# Redesigning a minibinder against a Bacteroidales acylphosphatase

A tyrosine projecting from a helix marked the middle of the binding site on the target, an acylphosphatase from unclassified Bacteroidales. Around it lay a glycine-rich loop, a leucine and several charged side chains. All structures and binding effects described here were computed, and none was measured at the bench.

Target sequence: MKENLEIIVSGRVQGVGYRYFAQLKASDHQISGFVRNLPSGEVMVVAEGEQPDLETFLDHLKNGPTRAVVSKVTVSRSPFTGNWTGFSVKY

Starting binder, 89 residues: SEEKKKELLAELLAILIESGDVDPEKAKEALEAIKNSDIEKAALLLARIAEEKDYDEAFDLIDFIMDSDNPEEVKKKIEELKESAKKRQ

The two are predicted to dock like this:
Amino acid sequence: MKENLEIIVSGRVQGVGYRYFAQLKASDHQISGFVRNLPSGEVMVVAEGEQPDLETFLDHLKNGPTRAVVSKVTVSRSPFTGNWTGFSVKY
Amino acid sequence: SEEKKKELLAELLAILIESGDVDPEKAKEALEAIKNSDIEKAALLLARIAEEKDYDEAFDLIDFIMDSDNPEEVKKKIEELKESAKKRQ
């Protein structure tokens, strides 16, 4: 079963390679969507894929890259859309 | 500018290669992306290389290269990385 996740990651998560970390893990787990920095200092991820792959991907996001400090991860779930064929870093 | 990002990515690739244990085919692919001005592809390839080497300082610099409007500041960080890499040999 495929699903759409909108994920907001809070903490020290910008300027630490978080977006590229997300891209690498998305590629590893067949996740489509995108990641971007928010003006708030948070990181937004939109992720689509199979539910088991999404759960693994989410676990990675909760850890983050070595220099990140992830304090909170908020997840909103919705039906799969199919709007993306890959995973991109947005600026 | 895109040309300055290209230059900075090339310098980071050189640091990664010099640190050792880089797959020659991945390094060639990254260099080709840089030469073709495929900046996003180059950044992603460098990120994969840095992750596989657990080279945290190099990994962080990719964000600065791609987001920074101040290439001289990024260049300074790259020079500091070069010196740090030599001391760890």

The binder faced the site with its third and fourth helices. Every mutation was in the binder, and each variant was built on and compared with the running best, initially the starting design.

## 1. p.Glu51Asp

The p.Glu51Asp mutation in helix 3 was predicted to be harmless. Glutamate had lain against target Leu24 and formed a salt bridge with Lys25. The shorter aspartate kept only the leucine contact, suggesting that the bridge contributed little. The running best was unchanged.

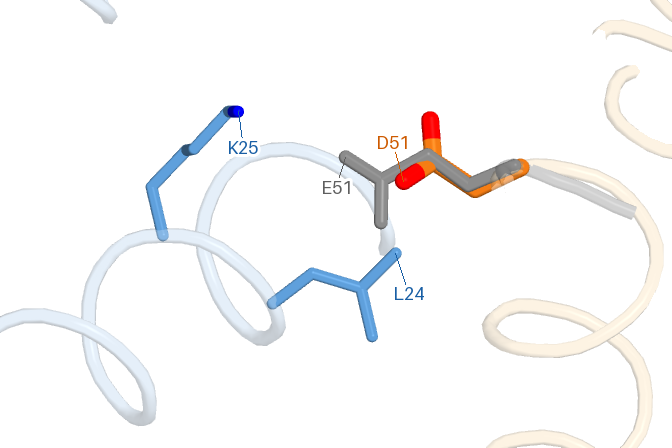
Binder p.Glu51Asp near Leu24 and Lys25, with the old side chain gray, the new one orange and target residues blue. Here and below, any dashes link polar atoms that lie close in one sampled model; some don't hold up in repeat predictions, and the text doesn't count them.

## 2. p.Phe64Tyr + p.Asp67Arg

For p.Phe64Tyr + p.Asp67Arg, both in helix 4, the predicted effect was negative, and the pair was dropped. No reliable binding pose emerged. Phe64 had only grazed target Gly15, whereas Asp67 had paired with target Arg19. Replacing that attraction with repulsion was a plausible cause, although neither mutation was tested alone.

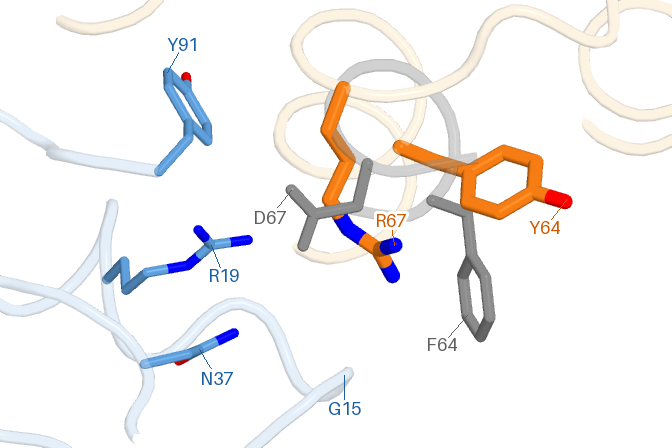
Binder p.Phe64Tyr + p.Asp67Arg with target Gly15, Arg19, Asn37 and Tyr91.

## 3. p.Glu57Gln + p.Asp63Asn

The variant carrying p.Glu57Gln + p.Asp63Asn was expected to be a weaker binder and was discarded. Its placement was uncertain. Both helix 4 acids had formed salt bridges, Glu57 with target Arg67 and Asp63 with target Arg19. Asp63 had also accepted hydrogen bonds from the backbone of target Val16 and Gly17. Neutral amides probably suited this positive surface less well.

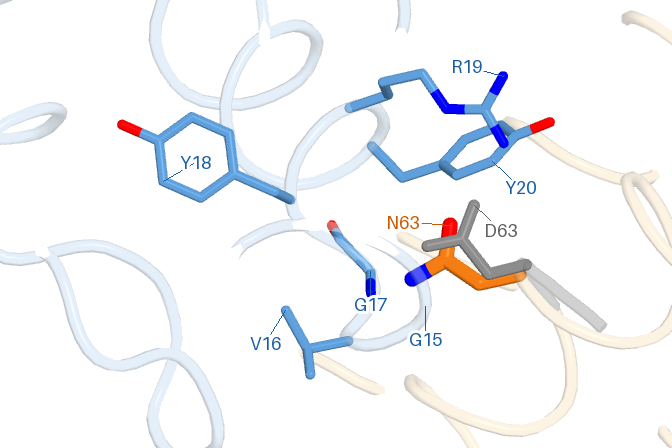
Binder p.Asp63Asn, overlaid on the earlier pose, beside target Gly15 through Tyr20.

## 4. p.Glu11Ile + p.Phe59Met

Combining p.Glu11Ile + p.Phe59Met left predicted binding about the same, and neither was kept. Position 11, in helix 1, stayed clear of the target. Phe59, in helix 4, had touched target Gly17, Tyr20, Phe21 and Leu24; methionine reached only Gly17, while binder Asp56 gained contact with target Arg67. The aromatic ring appeared dispensable despite its broad footprint.

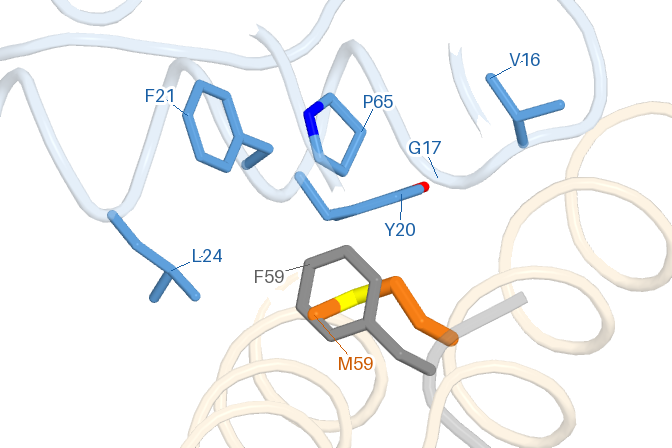
Binder p.Phe59Met among target Gly17, Tyr20, Phe21 and Leu24.

## 5. p.Arg48Leu

In helix 3, p.Arg48Leu was predicted to be harmful and was rejected. Arginine had rested on target Leu24 while pairing with Asp28, and the variant could not be placed with confidence. Leucine offers a hydrophobic surface but no charge, so the position probably needed arginine's reach and positive tip.

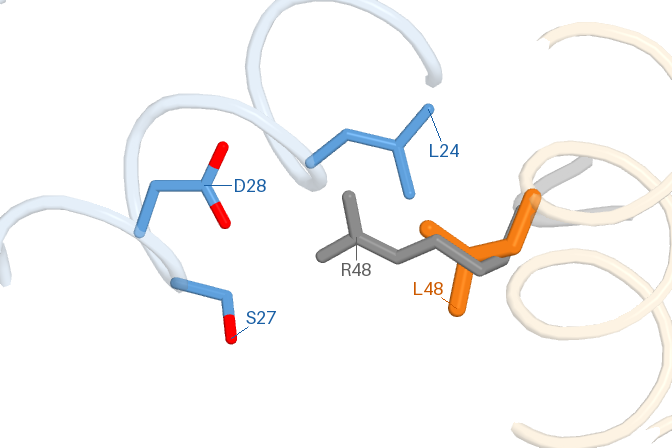
Binder p.Arg48Leu beside target Leu24, Ser27 and Asp28.

## 6. p.Asp60Arg

The predicted effect of p.Asp60Arg, in helix 4, was neutral. Both side chains touched target Val16 and Arg67, but the salt bridge to Arg67 gave way to two neighbouring positive charges. The contacts did not explain this tolerance, and aspartate was retained.

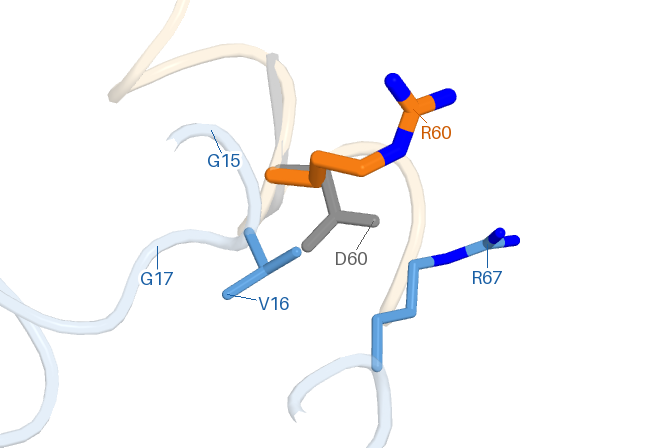
Binder p.Asp60Arg near target Val16 and Arg67.

## 7. p.Asp56Gly + p.Phe59Gln

With p.Asp56Gly + p.Phe59Gln in helix 4, the design was expected to be a stronger binder and became the running best. Glycine gave up the hydrogen bond from Asp56 to target Thr66. Gln59 exchanged the ring's packing for hydrogen bonds to that threonine, including its backbone, and binder Asp54 gained one too. Binder Glu40 and Asp60 lost contact with target Tyr91 and Val16, respectively. Polar pairing with the Thr66 loop may have outweighed the losses, but the two mutations could not be credited separately.

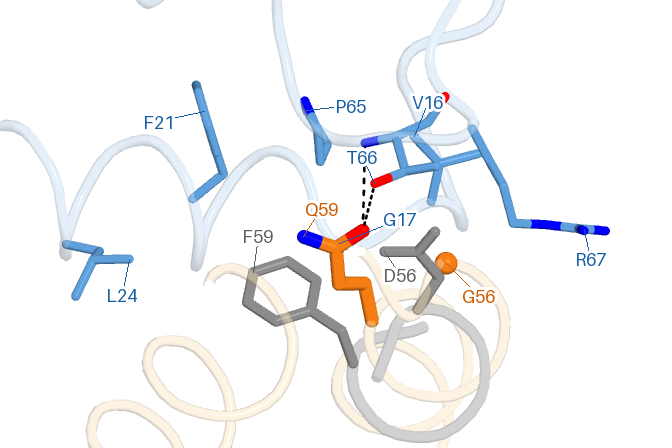
Binder p.Asp56Gly + p.Phe59Gln with target Phe21, Leu24, Pro65, Thr66 and Arg67.

## 8. p.Glu51Asp + p.Glu57Asp

Shortening two acids with p.Glu51Asp + p.Glu57Asp had a strongly negative predicted effect, and the variant was dropped. Position 51, which by then also touched target Phe21, lost that contact but kept Leu24 and the Lys25 bridge. Asp57 gained a salt bridge with target Arg67, while binder Asp63 lost its hydrogen bond to target Val16. These modest shifts did not account for so large a decline.

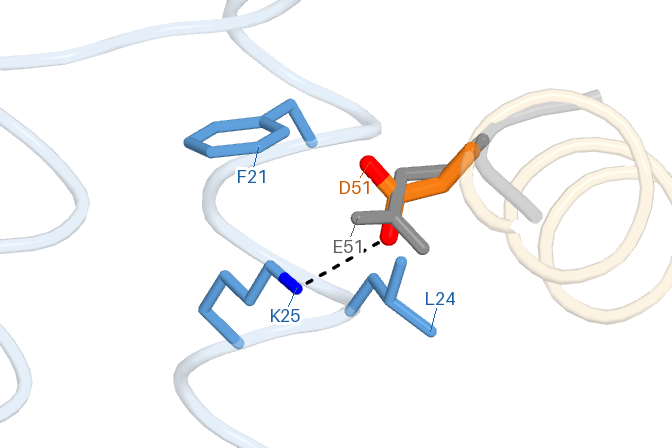
Binder p.Glu51Asp beside target Phe21, Leu24 and Lys25.

## 9. p.Asp63Trp

The p.Asp63Trp variant was expected to be a much weaker binder and was set aside. No trustworthy pose was found. Aspartate had nestled against target Gly15 and Gly17, engaging the loop backbone and Arg19. A bulky, uncharged indole cannot reproduce those bonds. Together with variant 3, this suggested a need for a small anion.

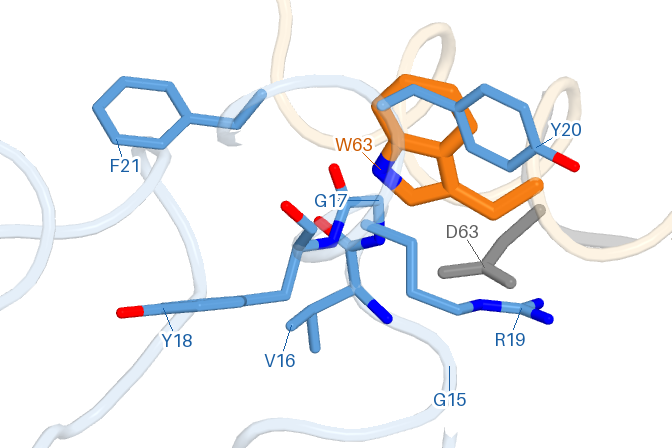
Binder p.Asp63Trp, overlaid on the earlier pose, beside target Gly15 through Phe21.

## 10. p.Ala43Val

In helix 3, p.Ala43Val was predicted to be helpful and joined the running best. Both residues lay against target Tyr20, and valine's two additional methyl groups presumably covered the ring better. Binder Glu40 gained a hydrogen bond to target Gln23. Asp63 again lost its bond to target Val16, which made that loss an unlikely explanation for variant 8.

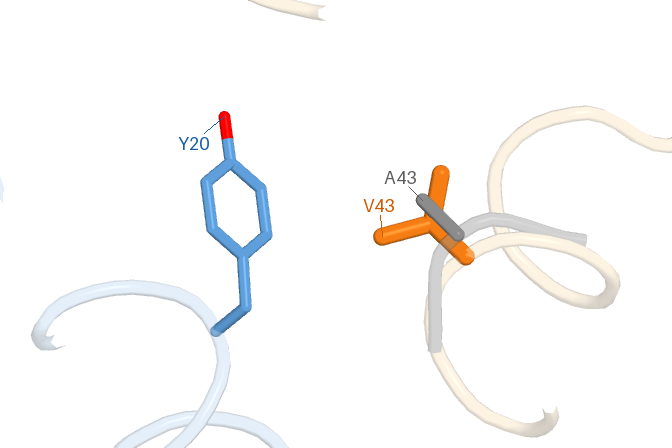
Binder p.Ala43Val against target Tyr20.

## 11. p.Asp54Ser + p.Tyr55His

The loop mutations p.Asp54Ser + p.Tyr55His had no appreciable predicted effect and were not adopted. Sitting between helices 3 and 4, serine lost the hydrogen bond from Asp54 to target Thr66, and histidine, like tyrosine, merely brushed that residue. The bond seemed expendable.

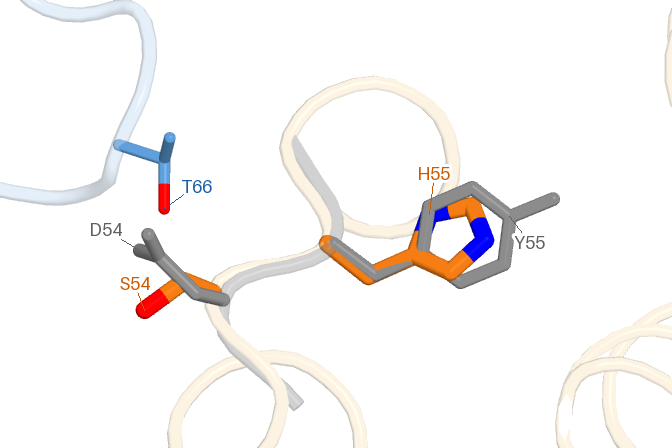
Binder p.Asp54Ser + p.Tyr55His near target Thr66.

## 12. p.Ala47Ser + p.Gln59Glu

Together, p.Ala47Ser + p.Gln59Glu were predicted to be harmful and were discarded. Position 47, in helix 3, still only skimmed target Tyr20 and Leu24. Glu59 preserved glutamine's contact with target Pro65 and hydrogen bonds to Thr66, but binder Leu44 and Asp54 lost interactions with target Gln23 and Thr66, respectively. A hydroxyl or a charge beside nonpolar surface may have been costly to shield from water.

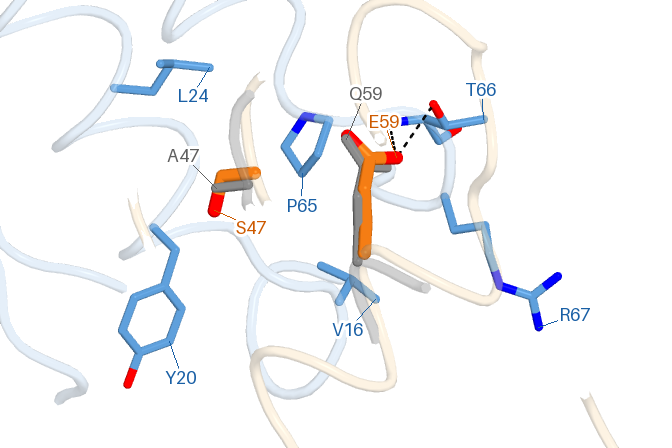
Binder p.Ala47Ser + p.Gln59Glu with target Tyr20, Leu24, Pro65 and Thr66.

## 13. p.Asp54Lys

For the loop mutation p.Asp54Lys, the predicted effect was positive, and the variant became the running best. Lysine gave up the hydrogen bond to target Thr66, and binder Glu51 lost its bridge to target Lys25. The contacts did not explain the gain. One possibility was that lysine relieved repulsion among the binder's nearby acids.

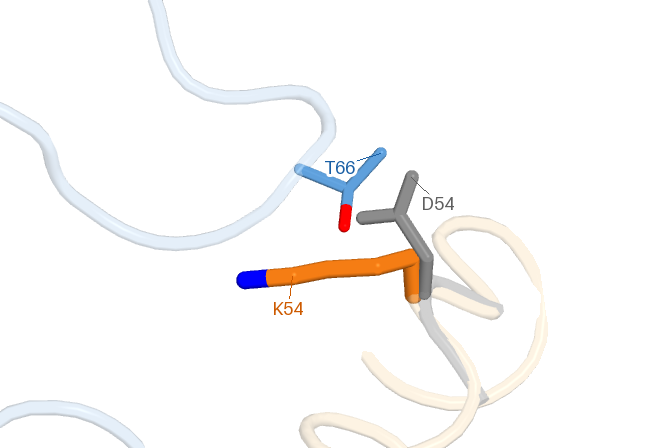
Binder p.Asp54Lys near target Thr66.

## 14. p.Glu51Asp + p.Asp60Glu

The p.Glu51Asp + p.Asp60Glu variant was expected to bind about as well as the running best, which stood. Asp51 kept target Phe21 and Leu24 and restored the Lys25 bridge. Glu60 stayed paired with target Arg67 and reached Val16, while binder Glu57 also met Arg67. These extra contacts brought no evident benefit.

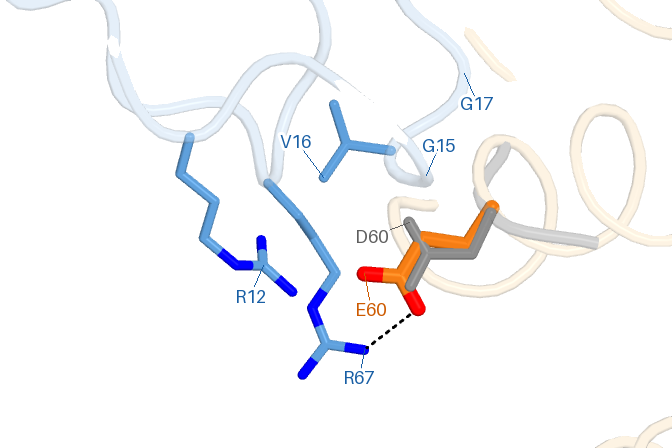
Binder p.Asp60Glu near target Arg12, Val16 and Arg67.

## 15. p.Asp60Glu

Alone, p.Asp60Glu was predicted to be harmless but was not carried forward. The longer acid kept its bridge to target Arg67, added another to Arg12 and touched Val16. Binder Glu57 also paired with target Arg67. As in variant 6, charge pairing at position 60 seemed to matter little, perhaps because water competed for these groups.

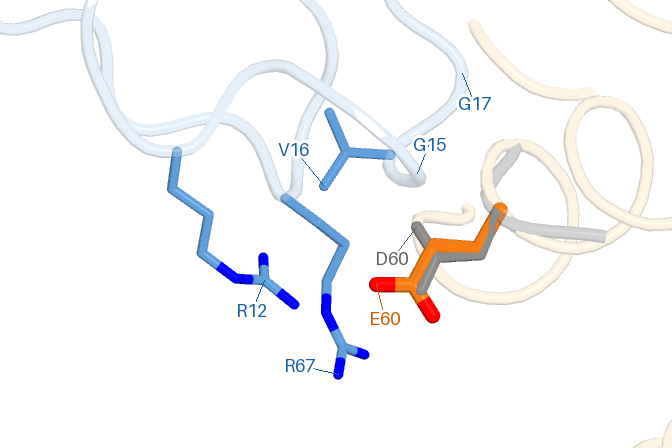
Binder p.Asp60Glu with target Arg12, Val16 and Arg67.

## 16. p.Glu51Lys + p.Tyr55Glu

Introducing p.Glu51Lys + p.Tyr55Glu was predicted to be very harmful, and the pair was rejected. The pose became unreliable. Glu51 had rested on target Phe21 and Leu24, while Tyr55 had scarcely reached target Thr66. Repulsion from nearby target Lys25, or loss of the loop's aromatic ring, could have been responsible.

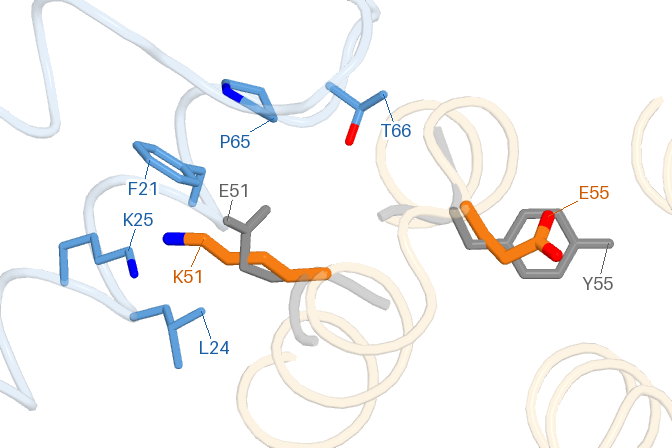
Binder p.Glu51Lys + p.Tyr55Glu, overlaid on the earlier pose, with target Phe21, Leu24, Lys25 and Thr66.

## The final design and the target's preferences

Variant 13 was the overall best, carrying p.Ala43Val + p.Asp54Lys + p.Asp56Gly + p.Phe59Gln. It was expected to be a much stronger binder than the starting design, and its interface was modelled with confidence.

Final sequence: SEEKKKELLAELLAILIESGDVDPEKAKEALEAIKNSDIEKAVLLLARIAEEKKYGEAQDLIDFIMDSDNPEEVKKKIEELKESAKKRQ

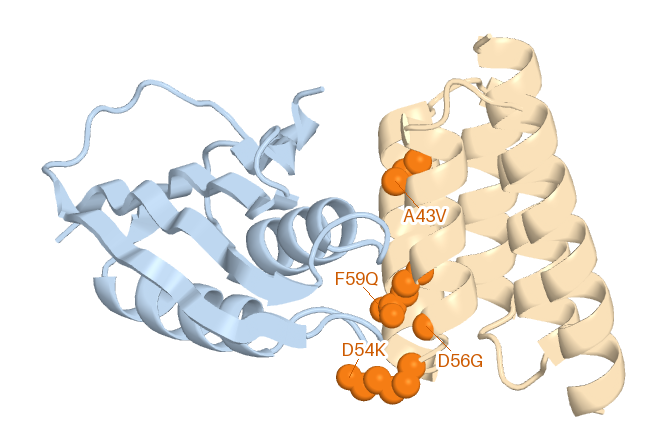
The final complex, with the target pale blue, the binder pale orange and the mutated side chains as orange spheres.

The predictions favored nonpolar cover for target Tyr20, supplied by binder Val43, Ala47, Ile62 and Met66, with Leu44 on target Leu24. Around this core they favored a small acid at binder position 63 for the glycine-rich loop and target Arg19, probably supported by Asp67, and an arginine at 48 reaching target Asp28. Binder Gln59, introduced with Gly56, offered a neutral hydrogen-bonding partner for target Thr66, and lysine was preferred at 54.

The predictions argued against bulk at 63 and against leucine at 48. Less certainly, because the mutations came in pairs, they disfavored neutralizing 63, positive charge at 51 or 67, shortening 57, and added polarity at 47 or charge at 59. Position 60 tolerated either charge, and additional salt bridges there earned no predicted gain.